The target was salutaridine reductase from a flowering plant, possibly a single domain of the enzyme. The starting design was a largely helical minibinder of 71 residues, which had no reliably predicted position on the target. All structures and outcomes here were computed, and no experiment decided any ranking.

Target sequence: MPETCPNTVTKRRCAVVTGGNKGIGFEICKQLSSNGIMVVLTCRDVTKGHEAVEKLKNSNHENVVFHQLDVTDPIATMSSLADFIKTHFGKLDILVNNAGVAGFSVDADRFKAMISDIGEDSEELVKIYEKPEAQELMSETYELAEECLKINYNGVKSVTEVLIPLLQLSDSPRIVNVSSSTGSLKYVSNETALEILGDGDALTEERIDMVVNMLLKDFKENLIETNGWPSFGAAYTTSKACLNAYTRVLANKIPKFQVNCVCPGLVKTEMNYGIGNYTAEEGAEHVVRIALFPDDGPSGFFYDCSELSAF

Starting design: MTEEEKKELRREMMIEVLRKMFKAKSTEERDRIYREFRDAVLELGLMNRQMLKYVWFLRLLFFGKDSLPLG

Structure prediction before any mutation:
Amino acid sequence: MPETCPNTVTKRRCAVVTGGNKGIGFEICKQLSSNGIMVVLTCRDVTKGHEAVEKLKNSNHENVVFHQLDVTDPIATMSSLADFIKTHFGKLDILVNNAGVAGFSVDADRFKAMISDIGEDSEELVKIYEKPEAQELMSETYELAEECLKINYNGVKSVTEVLIPLLQLSDSPRIVNVSSSTGSLKYVSNETALEILGDGDALTEERIDMVVNMLLKDFKENLIETNGWPSFGAAYTTSKACLNAYTRVLANKIPKFQVNCVCPGLVKTEMNYGIGNYTAEEGAEHVVRIALFPDDGPSGFFYDCSELSAF
Amino acid sequence: MTEEEKKELRREMMIEVLRKMFKAKSTEERDRIYREFRDAVLELGLMNRQMLKYVWFLRLLFFGKDSLPLG
């Protein structure tokens, strides 16, 4: 069909990728495009989004378009995205919820300076890490935690809810939630949160929302340690555990859909002293594999890279 | 095992995983080392606040700030 044929259902599969302008998200878009899928690359920053699409088209990935999406502002850009997809493609086949943040800040330059003279002396590195000064390298404020839950959990829920009607028009709809192995229930050390998220039979969106509210209240009141949450990374861990729980709830609620979550692995960065596990391309492969499961593929599961894993 | 014995074991395991990581020559080898460390900690019942801080330190040191939000 020519480009000027809006409002018709296309036979080509269509995907939305959140946070698609950089890192793993960009590589997910590239790999889905290489599989003949029409990709709507989304991110908050319009300029960076257009640059990402142009980069992909310049590397012979023509079936990619940009649309703005701010997962923290569900009214403005989400309604526009849904209308865009309906008008241009008539349905949605694949949603990849990849946008996310850490929920803490890191002073990487100071960290490098603190360890610059130690080299590869493992005992000295542990001693430095145990010093009070190392605690100042990583900042985990209420505001950062609130943003983390808003993007990693609430934003995913909002985007998903807006796009479900378009996914229902697909012959084989898929939702892939990019999560983390640190979102495993074994890291959820608050006893009430563990009871809620671990009881799959009683699990509901409302009960997951209770966990989010408990965490944020405890952050605000400086009760993270007192109430048994992880002493560092509690917002990120909890956000990913809640995302995993939401994956389970949604998979049960909508049996037509394949709804899964995946840890893409530990992806190499420039700040890791030239040492890393996966390239962004390799991390994306773990996600794309799930998105492209056969039509009768699994739903409601967590994958640690390529391996099925417990929640 | 006493809590003091567990604390020392966590520290010793952290030192050993750092040594293995520095010797590793490939991405696949580092991932295997990390997964083995993670699995051993869980199997021995050593996961706690101290160990979570070690896990995040490892991730920062070898995988950087950008890998934490996505993985």

Each mutant was compared with the parent sequence, the best design up to that point.

## Mutant 1

Binder Leu52 to Phe with Val55 to Ile ranked far better and became the parent sequence. The binder now had a defined pose, with Phe52 of its third helix against target Pro230 and Phe232. Ile55 made no consistent target contact. Aromatic packing was a plausible source of the gain, though neither substitution was tested alone.

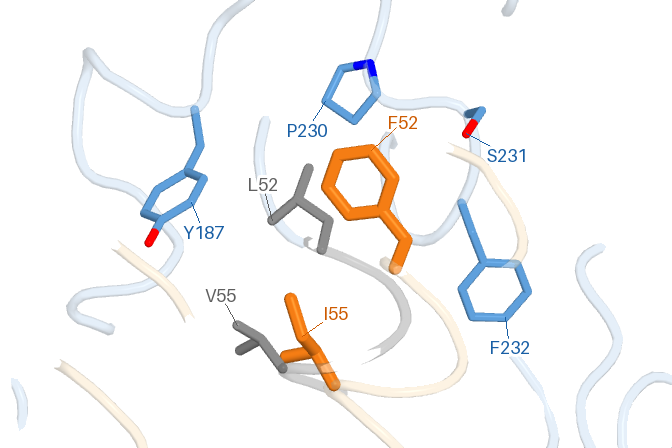
Binder Leu52 to Phe and Val55 to Ile near target Pro230 and Phe232, with old side chains gray, new ones orange and target residues blue. Throughout, dashed lines are the polar contacts of just the one model drawn; some don't hold up in repeat predictions, and the text doesn't count them.

## Mutant 2

Changing binder Arg11 to Gln and Leu60 to Lys gave a far worse ranking. Arg11, in the first helix, had touched target Val126 and formed a salt bridge with Glu130, while Leu60 had rested on target Val106 and Phe111. The pose became uncertain, perhaps from losing the charge pair, adding charge to a hydrophobic patch, or both.

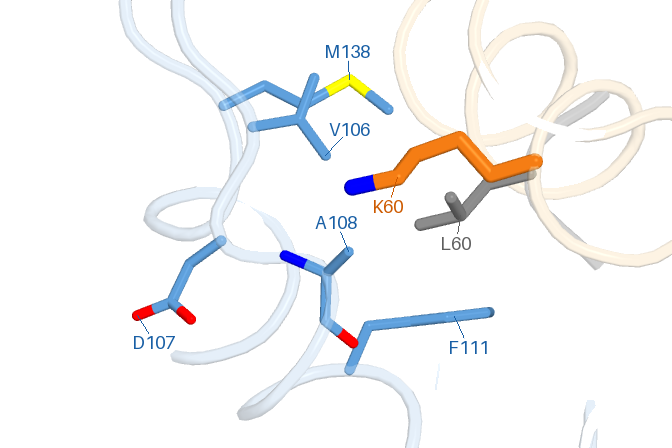
Binder Leu60 to Lys, overlaid on the parent pose near target Val106 and Phe111.

## Mutant 3

Binder Arg35 to Leu and Phe52 to Val were together expected to hurt greatly. Arg35, in the second helix, had hydrogen-bonded to target Ser181 and paired with Asp304, interactions that a leucine side chain cannot make. The smaller Val52 kept target Phe232 but lost Pro230, and the binder adopted a different pose.

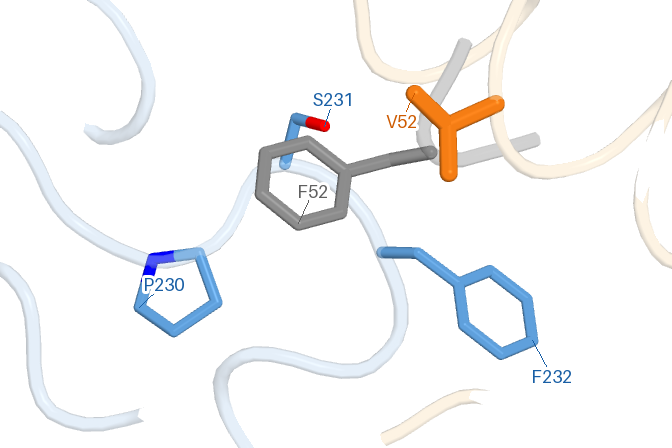
Binder Phe52 to Val near target Pro230, Ser231 and Phe232.

## Mutant 4

On its own, binder Met14 to Phe ranked far worse. Met14 had lain against target Val126, and with Phe there the binder could not be placed reliably. A rigid ring may not have fitted the space that flexible methionine occupied.

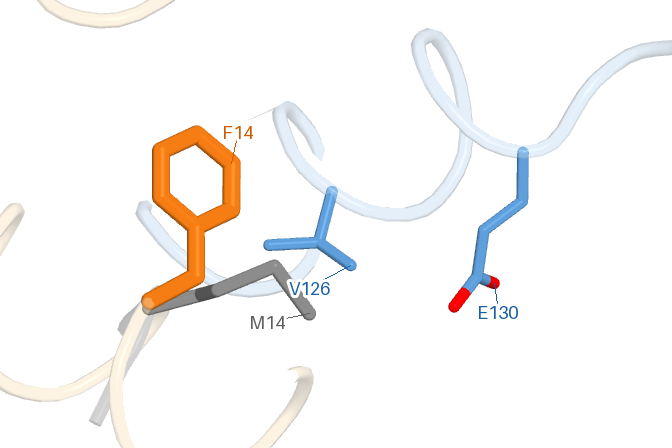
Binder Met14 to Phe near target Val126 and Glu130.

## Mutant 5

Binder Arg19 to Asn, Thr27 to Tyr and Phe57 to Ile ranked worse as a set. Asn19 still hydrogen-bonded to target Ser122 but lacked arginine's salt bridge with Glu123. Tyr27 touched target Leu266 instead of Asn277 and Tyr278, and Ile57 contacted target Phe111 as well as Tyr129. Elsewhere, binder Leu18 left target Leu125, and binder Arg38 and Lys53 lost hydrogen bonds to target Tyr187 and Gln135, respectively. No single cause could be assigned.

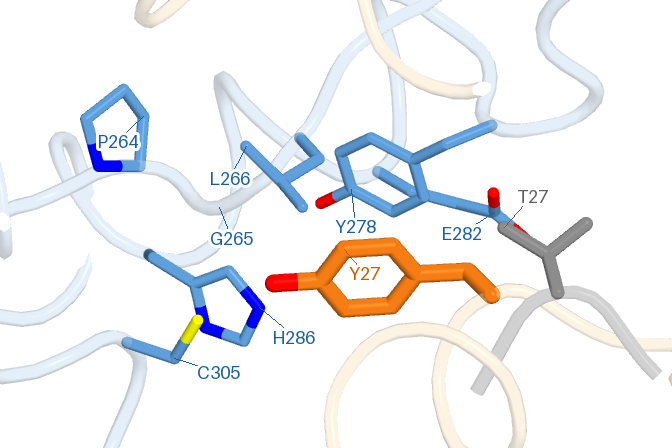
Binder Thr27 to Tyr near target Leu266 and Tyr278.

## Mutant 6

With binder Phe57 to Asn and Asp66 to Pro, the design ranked far worse. Phe57 had packed against target Tyr129, and Asp66, in the C-terminal loop, against target Thr269. No dependable pose remained. Asparagine offered little hydrophobic surface, and proline may have constrained the loop.

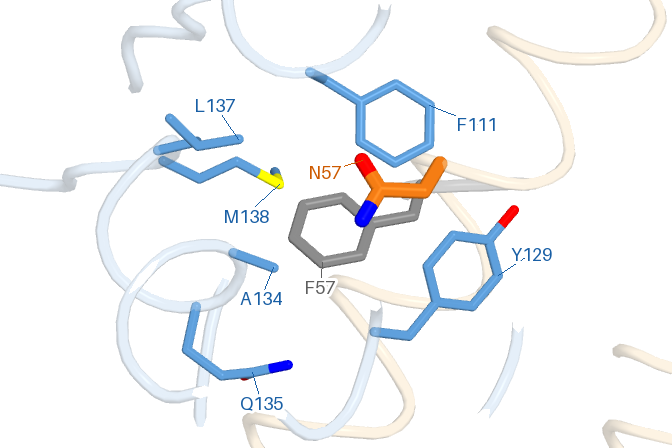
Binder Phe57 to Asn near target Phe111, Tyr129 and Met138.

## Mutant 7

Binder Gln50 to Met was expected to help greatly and was carried forward. Gln50, in the third helix, had only grazed target Tyr129 and Glu130. Met50 packed against Tyr129 and also made a backbone hydrogen bond to it. A flexible, nonpolar side chain apparently suited that ring better than an amide, even though binder Arg49 lost its packing against target Ser231.

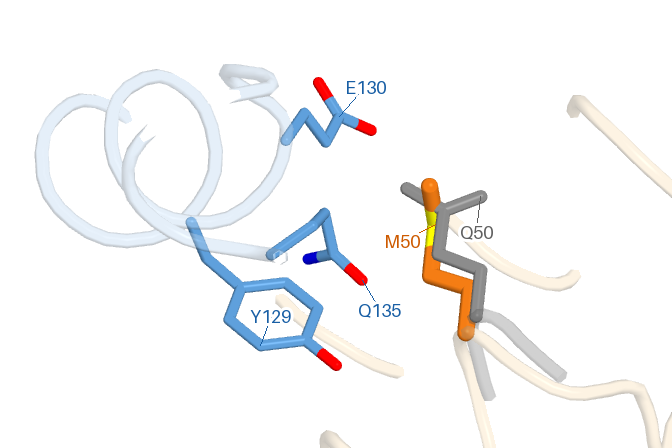
Binder Gln50 to Met near target Tyr129, Glu130 and Gln135.

## Mutant 8

The mutant carrying binder Arg38 to Val and Leu60 to Gln ranked far worse, and its placement was uncertain. Arg38 had hydrogen-bonded to target Ser181 and Tyr187 and lain against the latter, which valine had neither the reach nor the polar groups to reproduce. Leu60 had covered target Phe111. As in mutant 2, a polar residue here accompanied a large loss, but again alongside another substitution.

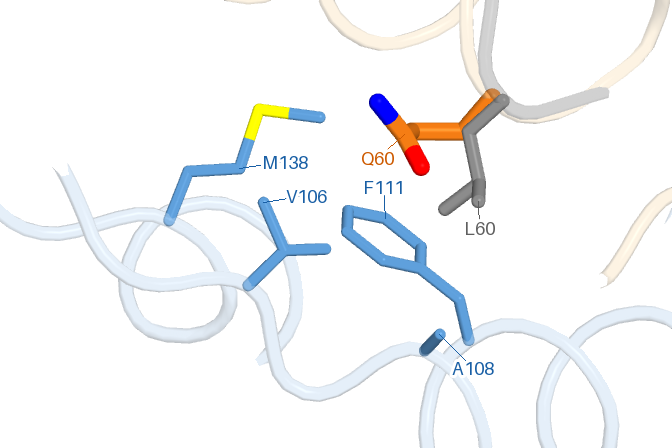
Binder Leu60 to Gln, overlaid on the parent pose near target Val106, Ala108 and Phe111.

## Mutant 9

Binder Phe57 to Met was expected to hurt badly. Phe57 had spanned target Phe111 and Tyr129, whereas Met57 touched Ile115, Leu125 and Tyr129 in a shifted pose. New contacts appeared elsewhere, but binder Met14, Thr27 and Tyr34 lost target Tyr129, Tyr278 and Leu266, respectively. Considered with the Ile and Asn mutants, this suggested that position 57 needed the ring's shape as well as hydrophobicity.

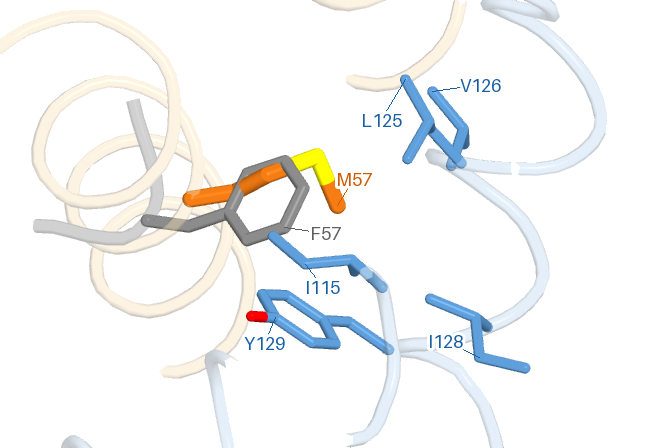
Binder Phe57 to Met near target Ile115, Leu125 and Tyr129, with the parent binder overlaid on the mutant's pose.

## Mutant 10

Pairing binder Ile15 to Thr with Asn48 to Leu produced a far worse ranking. Ile15 had contacted target Glu123 and Val126, while Thr15 touched Ser122 and Glu123. Leu48 lost asparagine's marginal contact with target Ser231. Reduced hydrophobic cover for Val126 may have mattered, but the modest contact changes did not explain so large a drop.

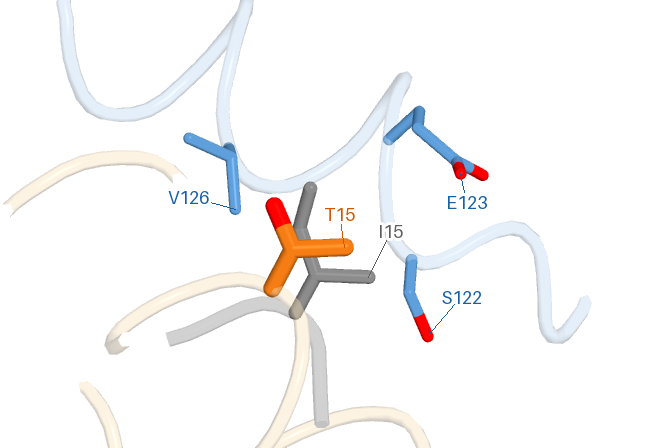
Binder Ile15 to Thr near target Ser122, Glu123 and Val126.

## Mutant 11

Binder Trp56 to Glu plus Asp66 to Gln ranked far worse. Trp56 had nestled among target Phe104, Met138, Phe232 and Tyr236, and Asp66 had touched target Thr269. The mutant had no well-defined pose. Putting a carboxylate into that hydrophobic pocket seemed the likelier cause, although it was not isolated.

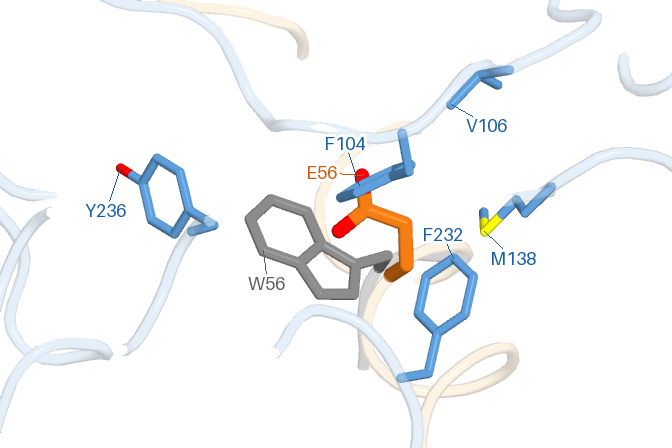
Binder Trp56 to Glu, overlaid on the parent pose near target Phe104, Met138, Phe232 and Tyr236.

## Mutant 12

Binder Arg30 to Trp and Phe63 to Trp were jointly expected to hurt considerably. Arg30 had brushed target Ile275, and Phe63 had sat on target Leu266 and Val267. Neither tryptophan held a target contact, possibly because of its bulk. The pose shifted, and binder Asp39 and Arg49 lost hydrogen bonds to target Tyr187 and Ser231, respectively.

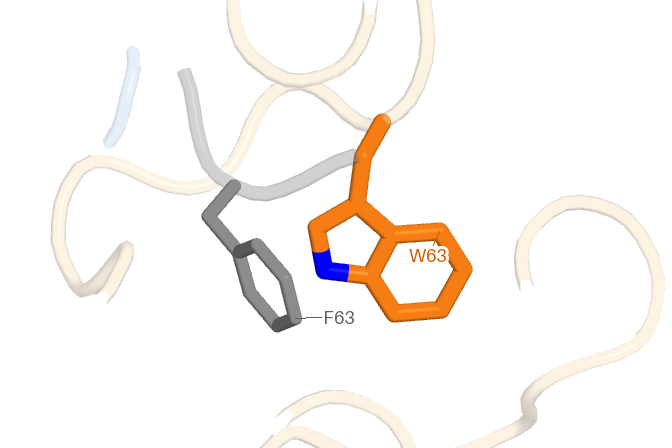
Binder Phe63 to Trp, with the parent binder overlaid on the mutant's pose and no target residue near enough to draw.

## Mutant 13

Binder Glu28 to Lys, Tyr54 to Phe and Trp56 to Tyr left the ranking essentially unchanged, and the parent sequence was retained. Lys28 removed a like-charge approach to target Glu282 without forming a lasting contact. Phe54 preserved the packing and backbone hydrogen bond with target Tyr129. Tyr56 kept target Phe104, Met138 and Phe232 but lost Tyr236, while binder Arg49 gained a salt bridge with target Glu140. The smaller ring seemed tolerated, though gains and losses may have cancelled.

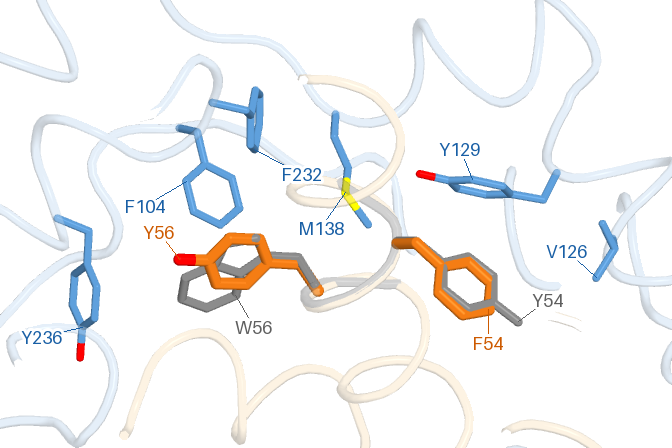
Binder Trp56 to Tyr and Tyr54 to Phe near target Phe104, Tyr129, Met138 and Phe232.

## Mutant 14

Together, binder Arg30 to Gln, Tyr54 to Phe and Phe63 to Tyr ranked better and formed the new parent sequence. Gln30 stayed peripheral, and Phe54 again kept its contacts with target Tyr129. Tyr63 retained target Leu266 and Val267, added Lys268, and made backbone hydrogen bonds with Thr269 and Glu270. Elsewhere, binder Phe22 reached target Tyr273 and binder Arg38 bonded to target Thr182, while binder Phe62 left target Ile275. A closer fit along this target loop may have helped, but the credit belonged to the set.

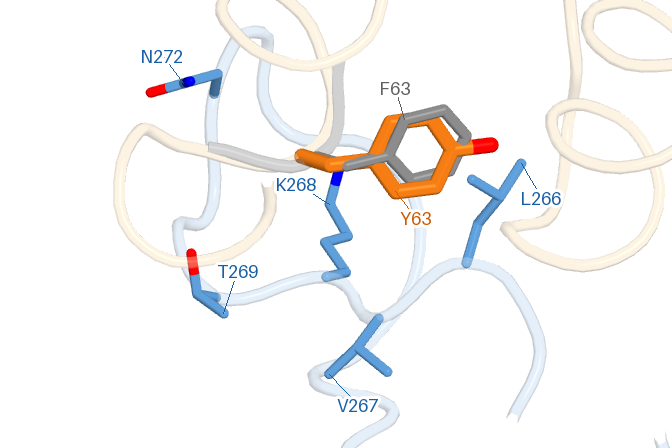
Binder Phe63 to Tyr near target Leu266, Val267, Lys268 and Thr269.

## Mutant 15

Binder Ile15 to Asn, Phe22 to Val and Arg35 to Tyr ranked far worse, leaving no reliable pose. Ile15 had packed against target Glu123 and Val126, and Phe22 against target Glu120, Leu125 and Tyr273. Arg35 had supplied the salt bridge to target Asp304. Less hydrophobic surface on the first helix and the missing charge could both have contributed.

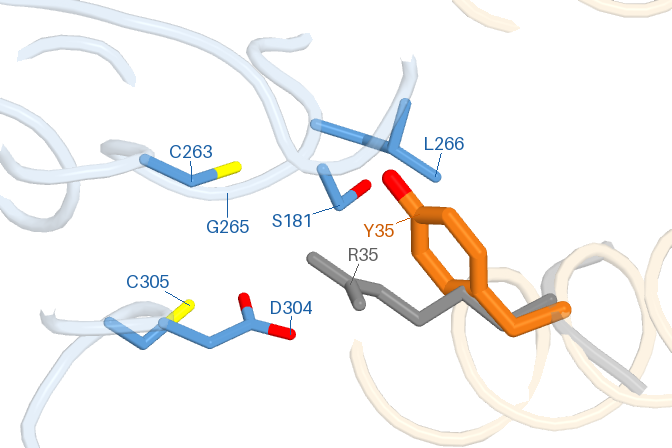
Binder Arg35 to Tyr, overlaid on the parent pose near target Ser181 and Asp304.

## The final design and the target's preferences

Mutant 14 was the best overall, ranking far better than the start, with a confidently predicted interface. It carried binder Gln30, Met50, Phe52, Phe54, Ile55 and Tyr63.

Final design: MTEEEKKELRREMMIEVLRKMFKAKSTEEQDRIYREFRDAVLELGLMNRMMFKFIWFLRLLFYGKDSLPLG

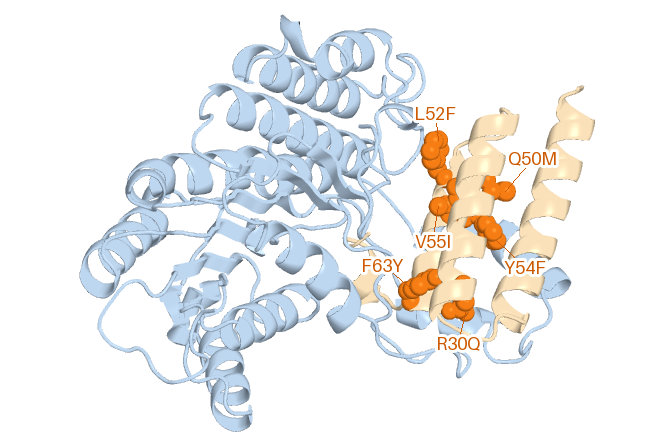
The whole final complex, with the target pale blue, the binder pale orange and side chains that differ from the start as orange spheres.

The predictions favored a hydrophobic, largely aromatic third helix. The clearest evidence, from single substitutions, supported binder Met50 against target Tyr129, Phe57 between target Phe111 and Tyr129, and, in the first helix, Met14 beside target Val126.

Combined substitutions further suggested binder Phe52 on target Pro230 and Phe232, Trp or Tyr at 56 in the pocket by target Phe104 and Met138, Leu60 on target Phe111, and Tyr63 along target Leu266 to Glu270. Either Phe or Tyr appeared acceptable at binder position 54, and binder Ile15 and Phe22 supplied further packing. Around this core, the models favored keeping binder Arg11, Arg19 and Arg35 opposite target Glu130, Glu123 and Asp304, respectively, and binder Arg38 bonded to target Ser181, Thr182 and Tyr187.

The predictions argued against a bulky ring at binder position 14 and a non-aromatic residue at 57. Less directly, they disfavored polar or charged side chains at 15, 56 and 60, tryptophans at 30 and 63, and removing those arginines.